Mutations in an antibody Fv against a Nostoc DUF4351 domain-containing protein

Target, a DUF4351 domain-containing protein from Nostoc (possibly a single domain of it): MRLALYQQEREQAIQQGIQQGERSVVENLLKVRFGEIDNELQAIIEPLLALSPEEFTPLLLQLSRKELIGFASINHICLNY

Starting antibody Fv: VH: EVQLVESGGGLVQPGGSLRLSCAASGFTIYLQAIHWVRQAPGKGLEWVAAIRTIGSKTYYADSVKGRFTISADTSKNTAYLQMNSLRAEDTAVYYCSRRNYGSSLDVWGQGTLVTVSS VL: DIQMTQSPSSLSASVGDRVTITCRASQDISAYLAWYQQKPGKAPKLLIYSADELQSGVPSRFSGSRSGTDFTLTISSLQPEDFATYYCQQHYPFPWTFGQGTKVEIK

Predicted starting complex, target first:
């Protein structure tokens, strides 16, 4: 019983660390490409993180700022449902 | 040159099936969304389906849910619309279009005619 | 579903006229409204997106505006090539919906 709880808590910590690492990469790539993260760019971070790194990396590298913000508009509709 | 070309339209009986193709050139469909929009003879435009190719998310109008399936093959840079259980009211010119995430439906094919008649 | 109501359904105008077409959404769509031009036998062409953003390559005589759920397409000085049918379309929630169209004809 305590071993199963420890294993559950350890897996949660690993997942939080992975998510934090992915967020740091997304934020750094946005900063490198577009400078400071303003309110418009801040709003696209969670929609991007809902994707896997294999999915969000091509978008982060190849879409323009306008296209990335527009992508979040589509994901906003999907995520809000 | 950015271009979309539809194919696969034709005459079909009610209850039949057709598969439409939408071949893209000059851009990759992987980074955008592909939509199908239809227009019945002498009528207005009706949105039919969309695919967000990243993540393969699909969306359908209520009038076609369960009968039509949108898909994409990024290796062929082509989207498809599989149309099953066709009805007379599905008779239309079918356009595929690119949803540019920074704007809207900014590239359209010339359309392919689907006629559903006995 | 969001209904888009265009007005008028048709109009007659002369070259050089200022033309205004309106579109009303049945509920809030923010600024996510596009305008398309369609000529007979041709695919639609994007003119305006996000209510007032001019698509690349579209002449500056076309403009869009928004007041709440009311949207307007304006052609400041109608040209011979502008005789066509115009559609508004909300690009906010799915299903995306179009207005019924406005036919602009030669007077």
């Amino acid at each position: 019983m305590r071993l199963a709880l420890y294993q559950q808590e350890r897996e949660q910590a690993i997942q939080q660390g992975i998510q934090q690492g992915e967020r740091s990469v997304v934020e750094n790539l946005l900063k490198v490409r577009f400078g400071e993260i303003d309110n418009e760019l801040q709003a696209i971070i969670e929609p991007l993180l809902a994707l896997s790194p294999e999915e969000f990396t091509p978008l982060l590298l190849q879409l323009s700022r306008k296209e990335l913000i527009g992508f979040a508009s589509i994901n906003h509709i999907c995520l809000n449902y | 040159e950015v271009q979309l070309v539809e194919s696969g339209g034709g005459l079909v009986q009610p209850g039949g099936s057709l598969r439409l193709s939408c071949a893209a050139s000059g851009f990759t469909i992987y980074l955008q969304a592909i939509h199908w929009v239809r227009q019945a003879p002498g009528k207005g435009l009706e949105w039919v389906a969309a695919i967000r190719t990243i993540g393969s998310k699909t969306y359908y109008a209520d009038s076609v849910k369960g009968r039509f399936t949108i898909s994409a093959d990024t290796s062929k840079n082509t989207a498809y619309l599989q149309m099953n259980s066709l009805r007379a009211e599905d008779t239309a010119v079918y356009y595929c279009s690119r949803r540019n995430y920074g704007s809207s439906l900014d590239v359209w094919g010339q359309g392919t005619l689907v006629t559903v008649s006995s | 579903d969001i209904q888009m109501t265009q007005s008028p359904s048709s109009l007659s105008a002369s070259v050089g006229d200022r033309v205004t077409i309106t579109c009303r959404a049945s509920q809030d769509i923010s600024a996510y409204l596009a305008w398309y031009q369609q000529k007979p036998g041709k695919a639609p062409k994007l003119l305006i997106y996000s209510a007032d953003e001019l698509q690349s390559g579209v002449p500056s005589r076309f403009s869009g505006s928004r007041s709440g759920t009311d949207f307007t397409l304006t052609i400041s000085s109608l040209q011979p090539e502008d005789f066509a049918t115009y559609y508004c379309q909300q690009h906010y929630p799915f299903p995306w919906t179009f207005g019924q169209g406005t036919k602009v004809e030669i007077k």

The site lay in the largely helical C-terminal part of the target. At the start, the heavy-chain loops met nonpolar target residues L51, P58, L59, F71, I74 and C78 and polar E55, Q62, E67 and N75, while light Y49 hydrogen-bonded to target K66. Numbering is sequential along each chain and follows no antibody scheme. Nothing was measured in a laboratory; all structures and effects on binding were computed.

The first mutant carried heavy Q32→Y, replacing a glutamine that hydrogen-bonded to target E67. In our computational screen, it was predicted to leave binding about unchanged, and the starting design remained the running best. The tyrosine kept the bond and packed against target L63 and E67, and heavy L31 reached target L59. Heavy Y101 lost its packing against target E67, which may have offset these gains.

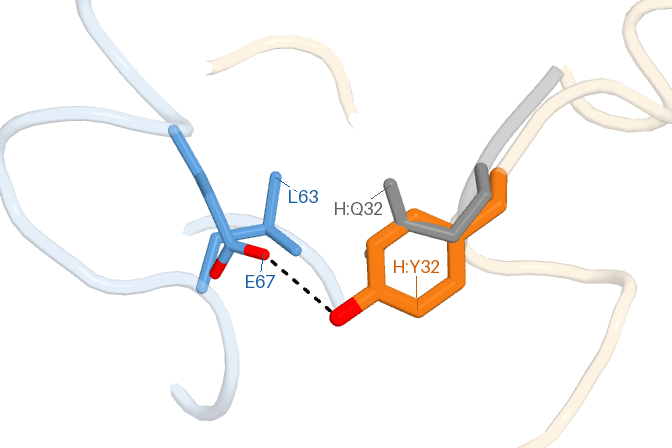
Heavy Q32→Y beside target L63 and E67, with the old side chain gray, the new one orange and target residues blue. Each close-up shows one of several predicted models, with close polar atoms joined by dashes; the text counts only contacts that most of the models share.

The next mutant combined heavy G55→K, R99→I and Y101→R. The glycine had grazed target E55, the arginine had rested on I74, and the tyrosine on E67 and F71. What the combination produced was far weaker predicted binding, and it was dropped. It could not be placed reliably on the target, so no contacts were available to explain the loss.

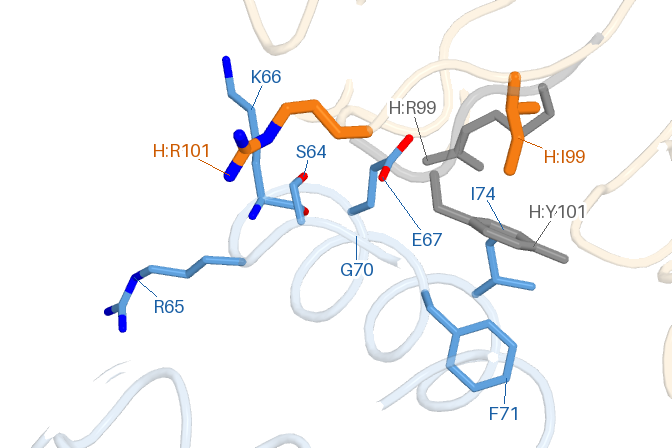
Heavy Y101→R and R99→I, laid onto the earlier pose near target K66, E67, F71 and I74.

Light H91→Y altered a CDR-L3 residue with no consistent target contact. For binding, it was predicted to be neutral, and it was not kept. The tyrosine formed no lasting contact either, which probably explains the lack of effect, although light Y49 stopped packing against target K66.

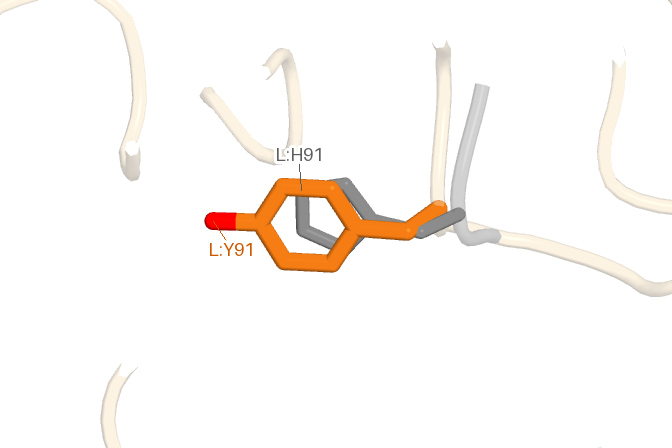
Light H91→Y, with no target residue near enough to be drawn.

Heavy L31→F and Y101→F were tried with light F94→M. Heavy L31 had lain against target P58 and Q62, and heavy Y101 against target E67 and F71; light F94 had no stable partner. The screen predicted much weaker binding, and the mutant was discarded. No dependable arrangement of the complex emerged. Extra bulk at heavy 31 or loss of the hydroxyl at heavy 101 could have mattered, but neither was isolated.

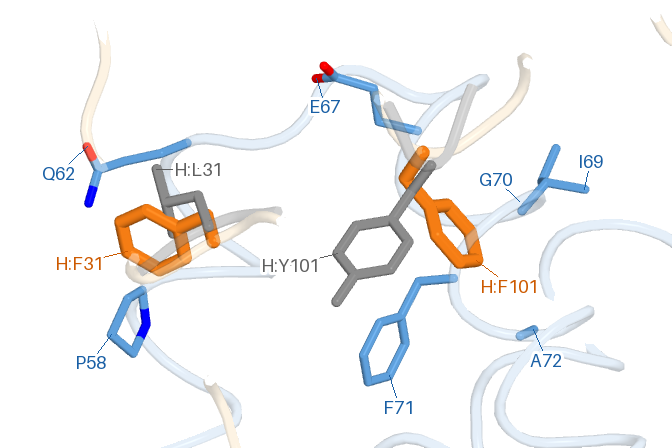
Heavy Y101→F and L31→F, superimposed on the earlier pose near target P58, Q62, E67 and F71.

Heavy T58→I and R99→F came with light F94→Y. Of the old residues, only heavy R99 had steadily touched the target, at I74. The result was tighter predicted binding, and this mutant became the running best. Heavy F99 still met target I74, light Y94 gained packing against target C78, and heavy I58 made no regular contact. An uncharged ring may suit the nonpolar isoleucine better than arginine does, and the light-chain contact may have helped, but the credit belonged to the set.

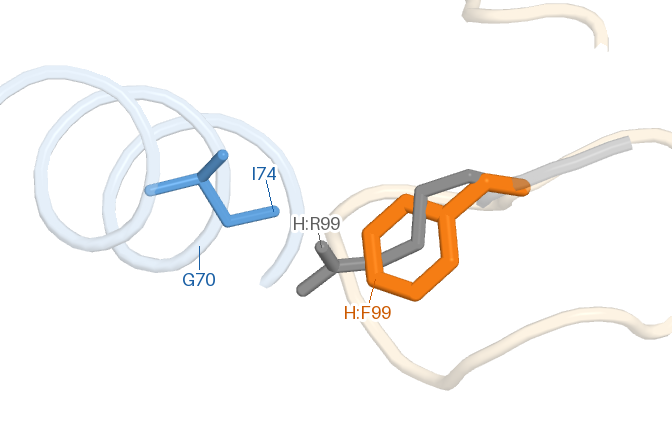
Heavy R99→F beside target G70 and I74.

Heavy R52→P, F99→R and G102→P were then made on that background. The arginine had leaned on target F71 and hydrogen-bonded to N75, the phenylalanine had covered I74, and the glycine had brushed K66 and E67. For predicted binding, the set was highly detrimental and was rejected. Its placement on the target was uncertain. Proline restricts the backbone and lacks an amide hydrogen, so either loop may have been distorted.

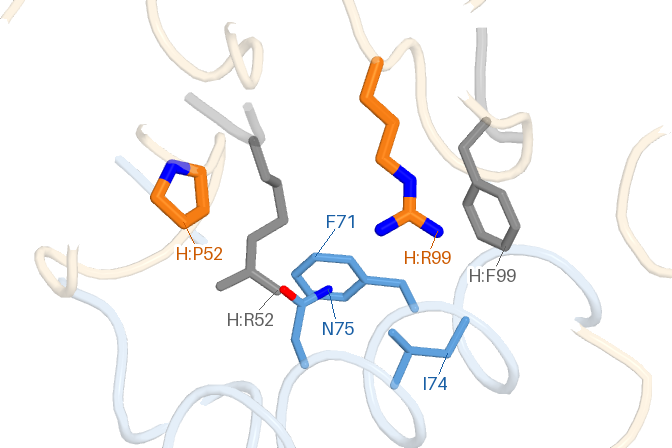
Heavy R52→P and F99→R with target F71, I74 and N75.

Heavy G102→A added a methyl group where the glycine had only skimmed target K66 and E67. In the screen, it was predicted to leave binding much the same, and it was not adopted. Alanine packed against both residues, but heavy N100 lost its hydrogen bond and packing with target E67, suggesting an even trade.

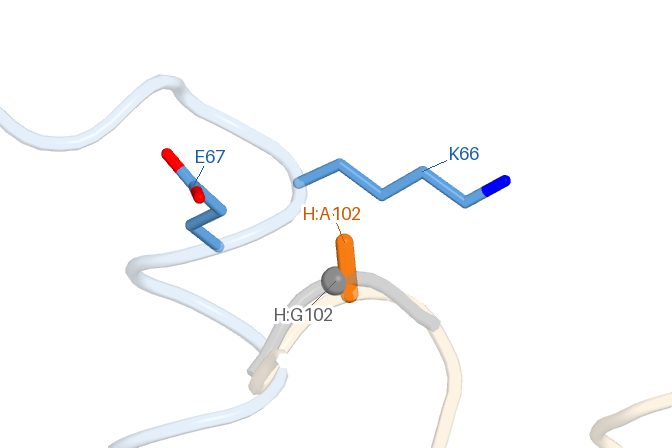
Heavy G102→A beside target K66 and E67.

Another mutant joined heavy L31→R, N100→I and Y101→D. In the running best, the leucine touched target P58 and Q62, the asparagine hydrogen-bonded to E67, and the tyrosine spanned E67, G70, F71 and I74. What these mutations produced was much weaker computed binding, and they were abandoned. The complex was too uncertain to yield contacts. Removing a hydrogen-bond donor and placing a negative charge near target E67 were plausible causes.

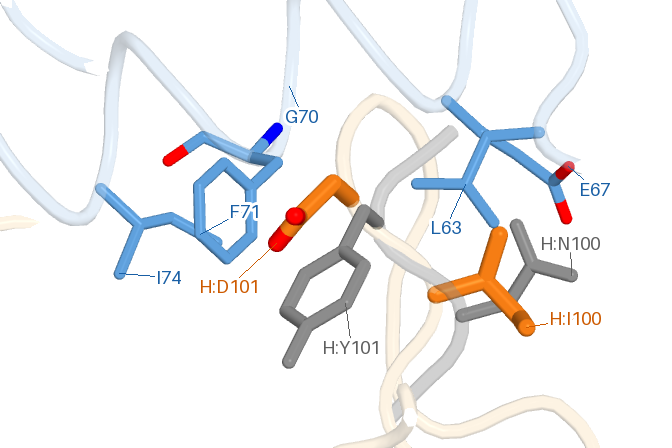
Heavy Y101→D and N100→I, overlaid on the earlier pose with target L63, E67, G70, F71 and I74.

Heavy I54→Y changed a CDR-H2 residue nestled among target L51, E55, L59 and F71. For binding, it was predicted to be severely detrimental, and the isoleucine stayed. No trustworthy bound structure was obtained. Because this mutation stood alone, the loss was its own; the long, rigid phenol probably did not fit this mostly nonpolar patch.

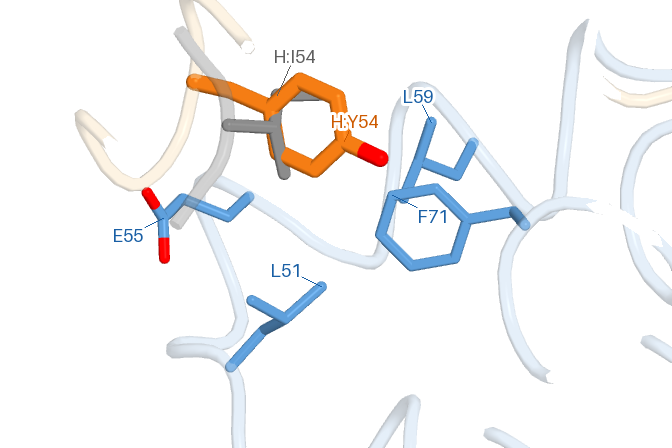
Heavy I54→Y, laid onto the earlier pose among target L51, E55, L59 and F71.

Heavy G55→L and Y59→V were combined with light Y32→H. The backbone of heavy G55 had hydrogen-bonded to target E55, heavy Y59 had rested on target C78, and light Y32 on target I77. The screen predicted weakened binding, so the running best stood. The leucine reached target L51, E55 and F71 without the backbone bond, while heavy I54 exchanged target L51 for P58. Valine lost target C78, and histidine scarcely reached I77. The new packing apparently did not repay these losses.

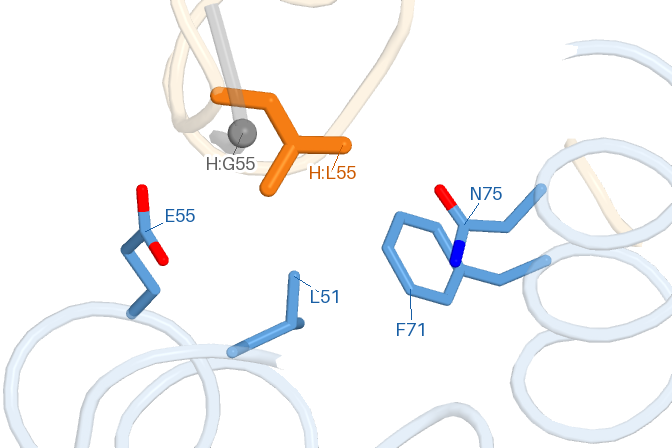
Heavy G55→L with target L51, E55, F71 and N75.

Heavy I54→L substituted an isomer for the isoleucine that contacted target L51, E55, L59 and F71. It produced weaker modelled binding and was not retained. Leucine held on to target E55 and L59 but lost L51 and F71. As the two side chains share size and nonpolar character, the position of the branch seemed to determine the fit.

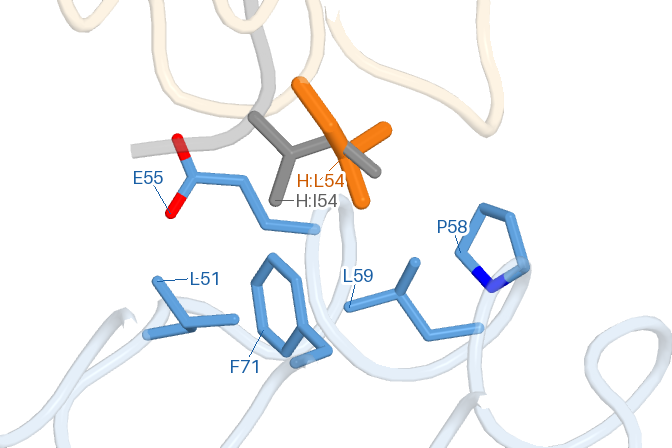
Heavy I54→L among target L51, E55, P58, L59 and F71.

Heavy R52→T, Y101→I and G102→N were tested together. The arginine had engaged target F71 and N75, the tyrosine had lain along E67, G70, F71 and I74, and the glycine had lightly touched K66 and E67. For predicted binding, the combination was strongly detrimental and was set aside. The mutant found no convincing position on the target. The shorter threonine and isoleucine may have left target F71 poorly covered.

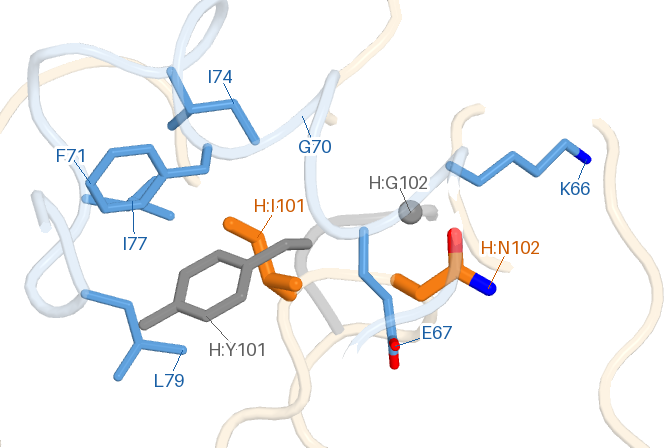
Heavy Y101→I and G102→N near target K66, E67, G70, F71 and I74.

A related mutant carried heavy R52→H, I54→M and G102→N. These replaced the arginine at target F71 and N75, the isoleucine at L51, E55, L59 and F71, and the glycine bordering K66 and E67. In the screen, it was predicted to weaken binding greatly, and it was dropped. Histidine only grazed target I74, and methionine kept just E55 and L59, so both positions lost target F71. Asparagine packed against target K66 and E67, but heavy Q32 and N100 lost their hydrogen bonds to that glutamate. Nonpolar and polar losses probably both contributed.

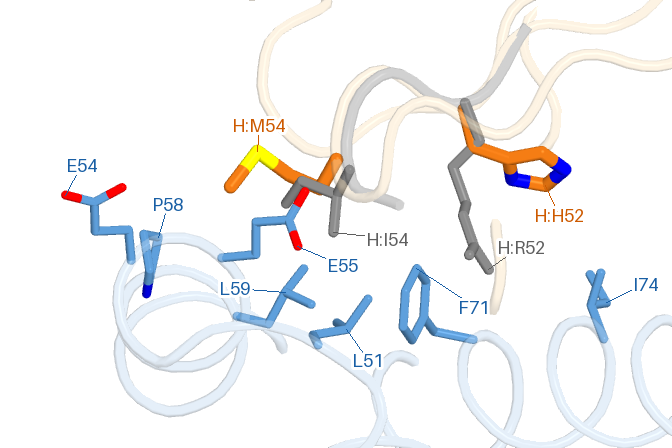
Heavy I54→M and R52→H near target L51, E55, L59, F71 and I74.

Heavy L31→W, G55→R and Y101→A followed. The leucine had met target P58 and Q62, the glycine backbone had bonded to E55, and the tyrosine had covered E67, G70, F71 and I74. What they produced was far weaker predicted binding, and none was kept. No reliable contacts could be assigned. Alanine could hardly cover the same helical surface as tyrosine, though the two enlarged side chains may also have interfered.

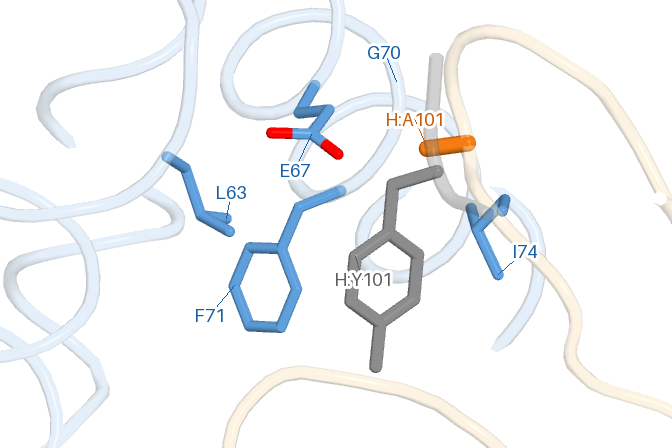
Heavy Y101→A, superimposed on the earlier pose with target L63, E67, G70, F71 and I74.

Heavy Y101→K changed only the tyrosine lying across target E67, G70, F71 and I74. For binding, it was predicted to be very detrimental, and the tyrosine was retained. The bound arrangement was again unresolved. Although lysine could in principle pair with target E67, a flat ring probably suits the exposed helix surface at target G70 better than a flexible, charged chain.

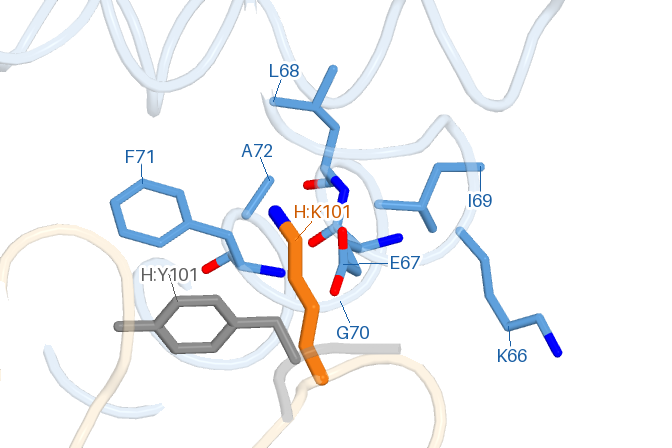
Heavy Y101→K, overlaid on the earlier pose near target K66, E67, G70 and F71.

Heavy T53→L and I54→L were tried with the reversion light Y94→F. The threonine had brushed target E55, the isoleucine had contacted L51, E55, L59 and F71, and the tyrosine had touched C78. The screen predicted weaker binding, and the running best was unchanged. Heavy L54 again missed target L51 and F71, while heavy L53 and light F94 made no persistent contact. Heavy I54→L had been unfavorable alone and may have sufficed to explain the result.

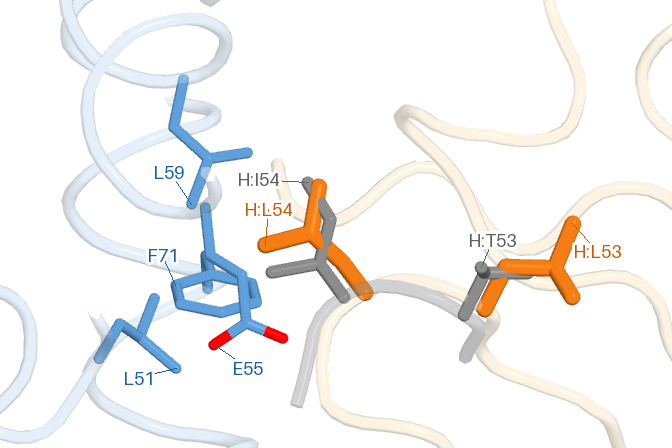
Heavy I54→L and T53→L with target L51, E55, L59 and F71.

Heavy T28→D, T53→V and G102→A altered peripheral residues. The first had no steady partner, the second had skimmed target E55, and the third K66 and E67. Together they produced tighter computed binding, and the mutant became the running best. Aspartate remained out of steady contact and valine still only grazed target E55. Alanine packed against target K66 and E67; heavy N100 lost packing there but this time kept its hydrogen bond. Since heavy G102→A alone had been neutral, one or both of the other mutations presumably contributed, though their contacts did not show how.

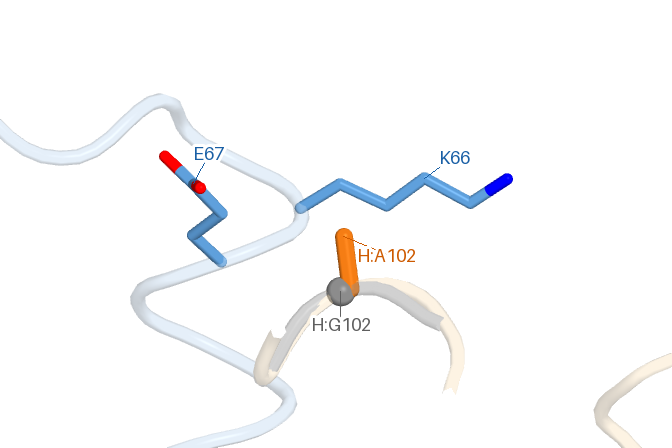
Heavy G102→A next to target K66 and E67.

Heavy Q32→Y was tried on this new background, again replacing a glutamine hydrogen-bonded to target E67. For binding, it was predicted to be beneficial, and it was carried forward. As before, the tyrosine preserved the bond and added packing against target L63 and E67. This time heavy Y101 kept its contact with target E67, which may explain why a previously neutral mutation now helped.

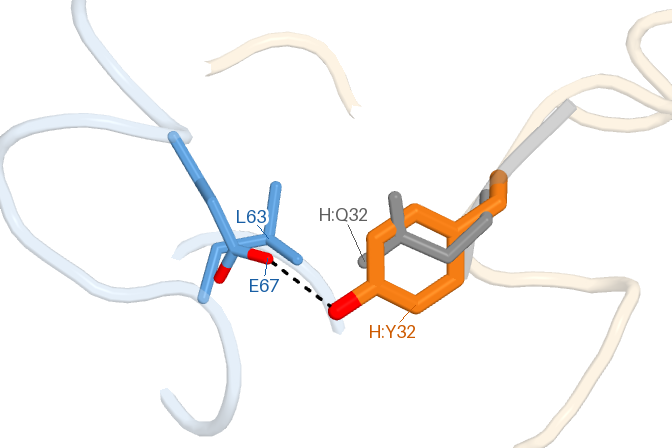
Heavy Q32→Y next to target L63 and E67.

That mutant was the best overall, carrying heavy T28→D, Q32→Y, T53→V, T58→I, R99→F and G102→A with light F94→Y. It was predicted to bind far better than the starting design, with moderate confidence in the modelled interface.

Final design: VH: EVQLVESGGGLVQPGGSLRLSCAASGFDIYLYAIHWVRQAPGKGLEWVAAIRVIGSKIYYADSVKGRFTISADTSKNTAYLQMNSLRAEDTAVYYCSRFNYASSLDVWGQGTLVTVSS VL: DIQMTQSPSSLSASVGDRVTITCRASQDISAYLAWYQQKPGKAPKLLIYSADELQSGVPSRFSGSRSGTDFTLTISSLQPEDFATYYCQQHYPYPWTFGQGTKVEIK

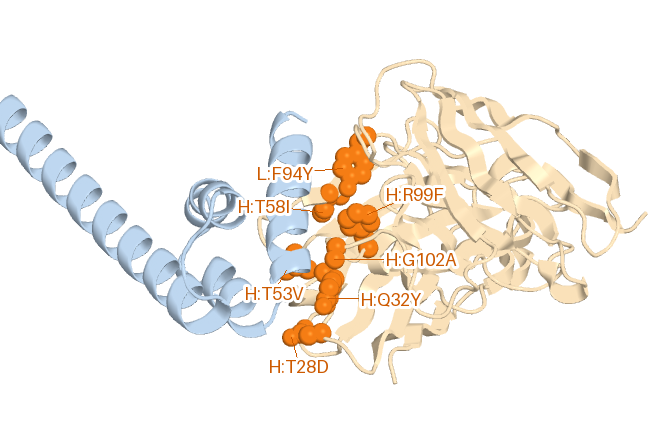
The whole final complex, with the target pale blue, the binder pale orange and side chains that differ from the start as orange spheres.

Overall, the predictions favored aromatic packing along the target surface from L63 to I74, combined with hydrogen bonds to target E67. The clearest preferences were tyrosine at heavy 101, over target G70 and F71; isoleucine at heavy 54, against target L51 and L59; and, in a suitable background, tyrosine at heavy 32, which joined heavy N100 in bonding to target E67. Phenylalanine at heavy 99, alanine at heavy 102 and tyrosine at light 94 were favored only as parts of combinations. The favored interface also retained heavy Y30 and L31 on target P58, heavy R52 on target F71 and N75, the heavy G55 backbone at target E55, and light Y49 at target K66. Tyrosines at heavy 59 and light 32 and 92 covered target C78 and I77. None of these retained residues was tested alone.

The predictions disfavored leucine or tyrosine at heavy 54 and every mutant that replaced heavy Y101, although only lysine was isolated there. Combinations that replaced heavy L31, R52 or G55 also fared poorly. New packing tended to be favored when it left the existing hydrogen bonds and the main aromatic contacts in place.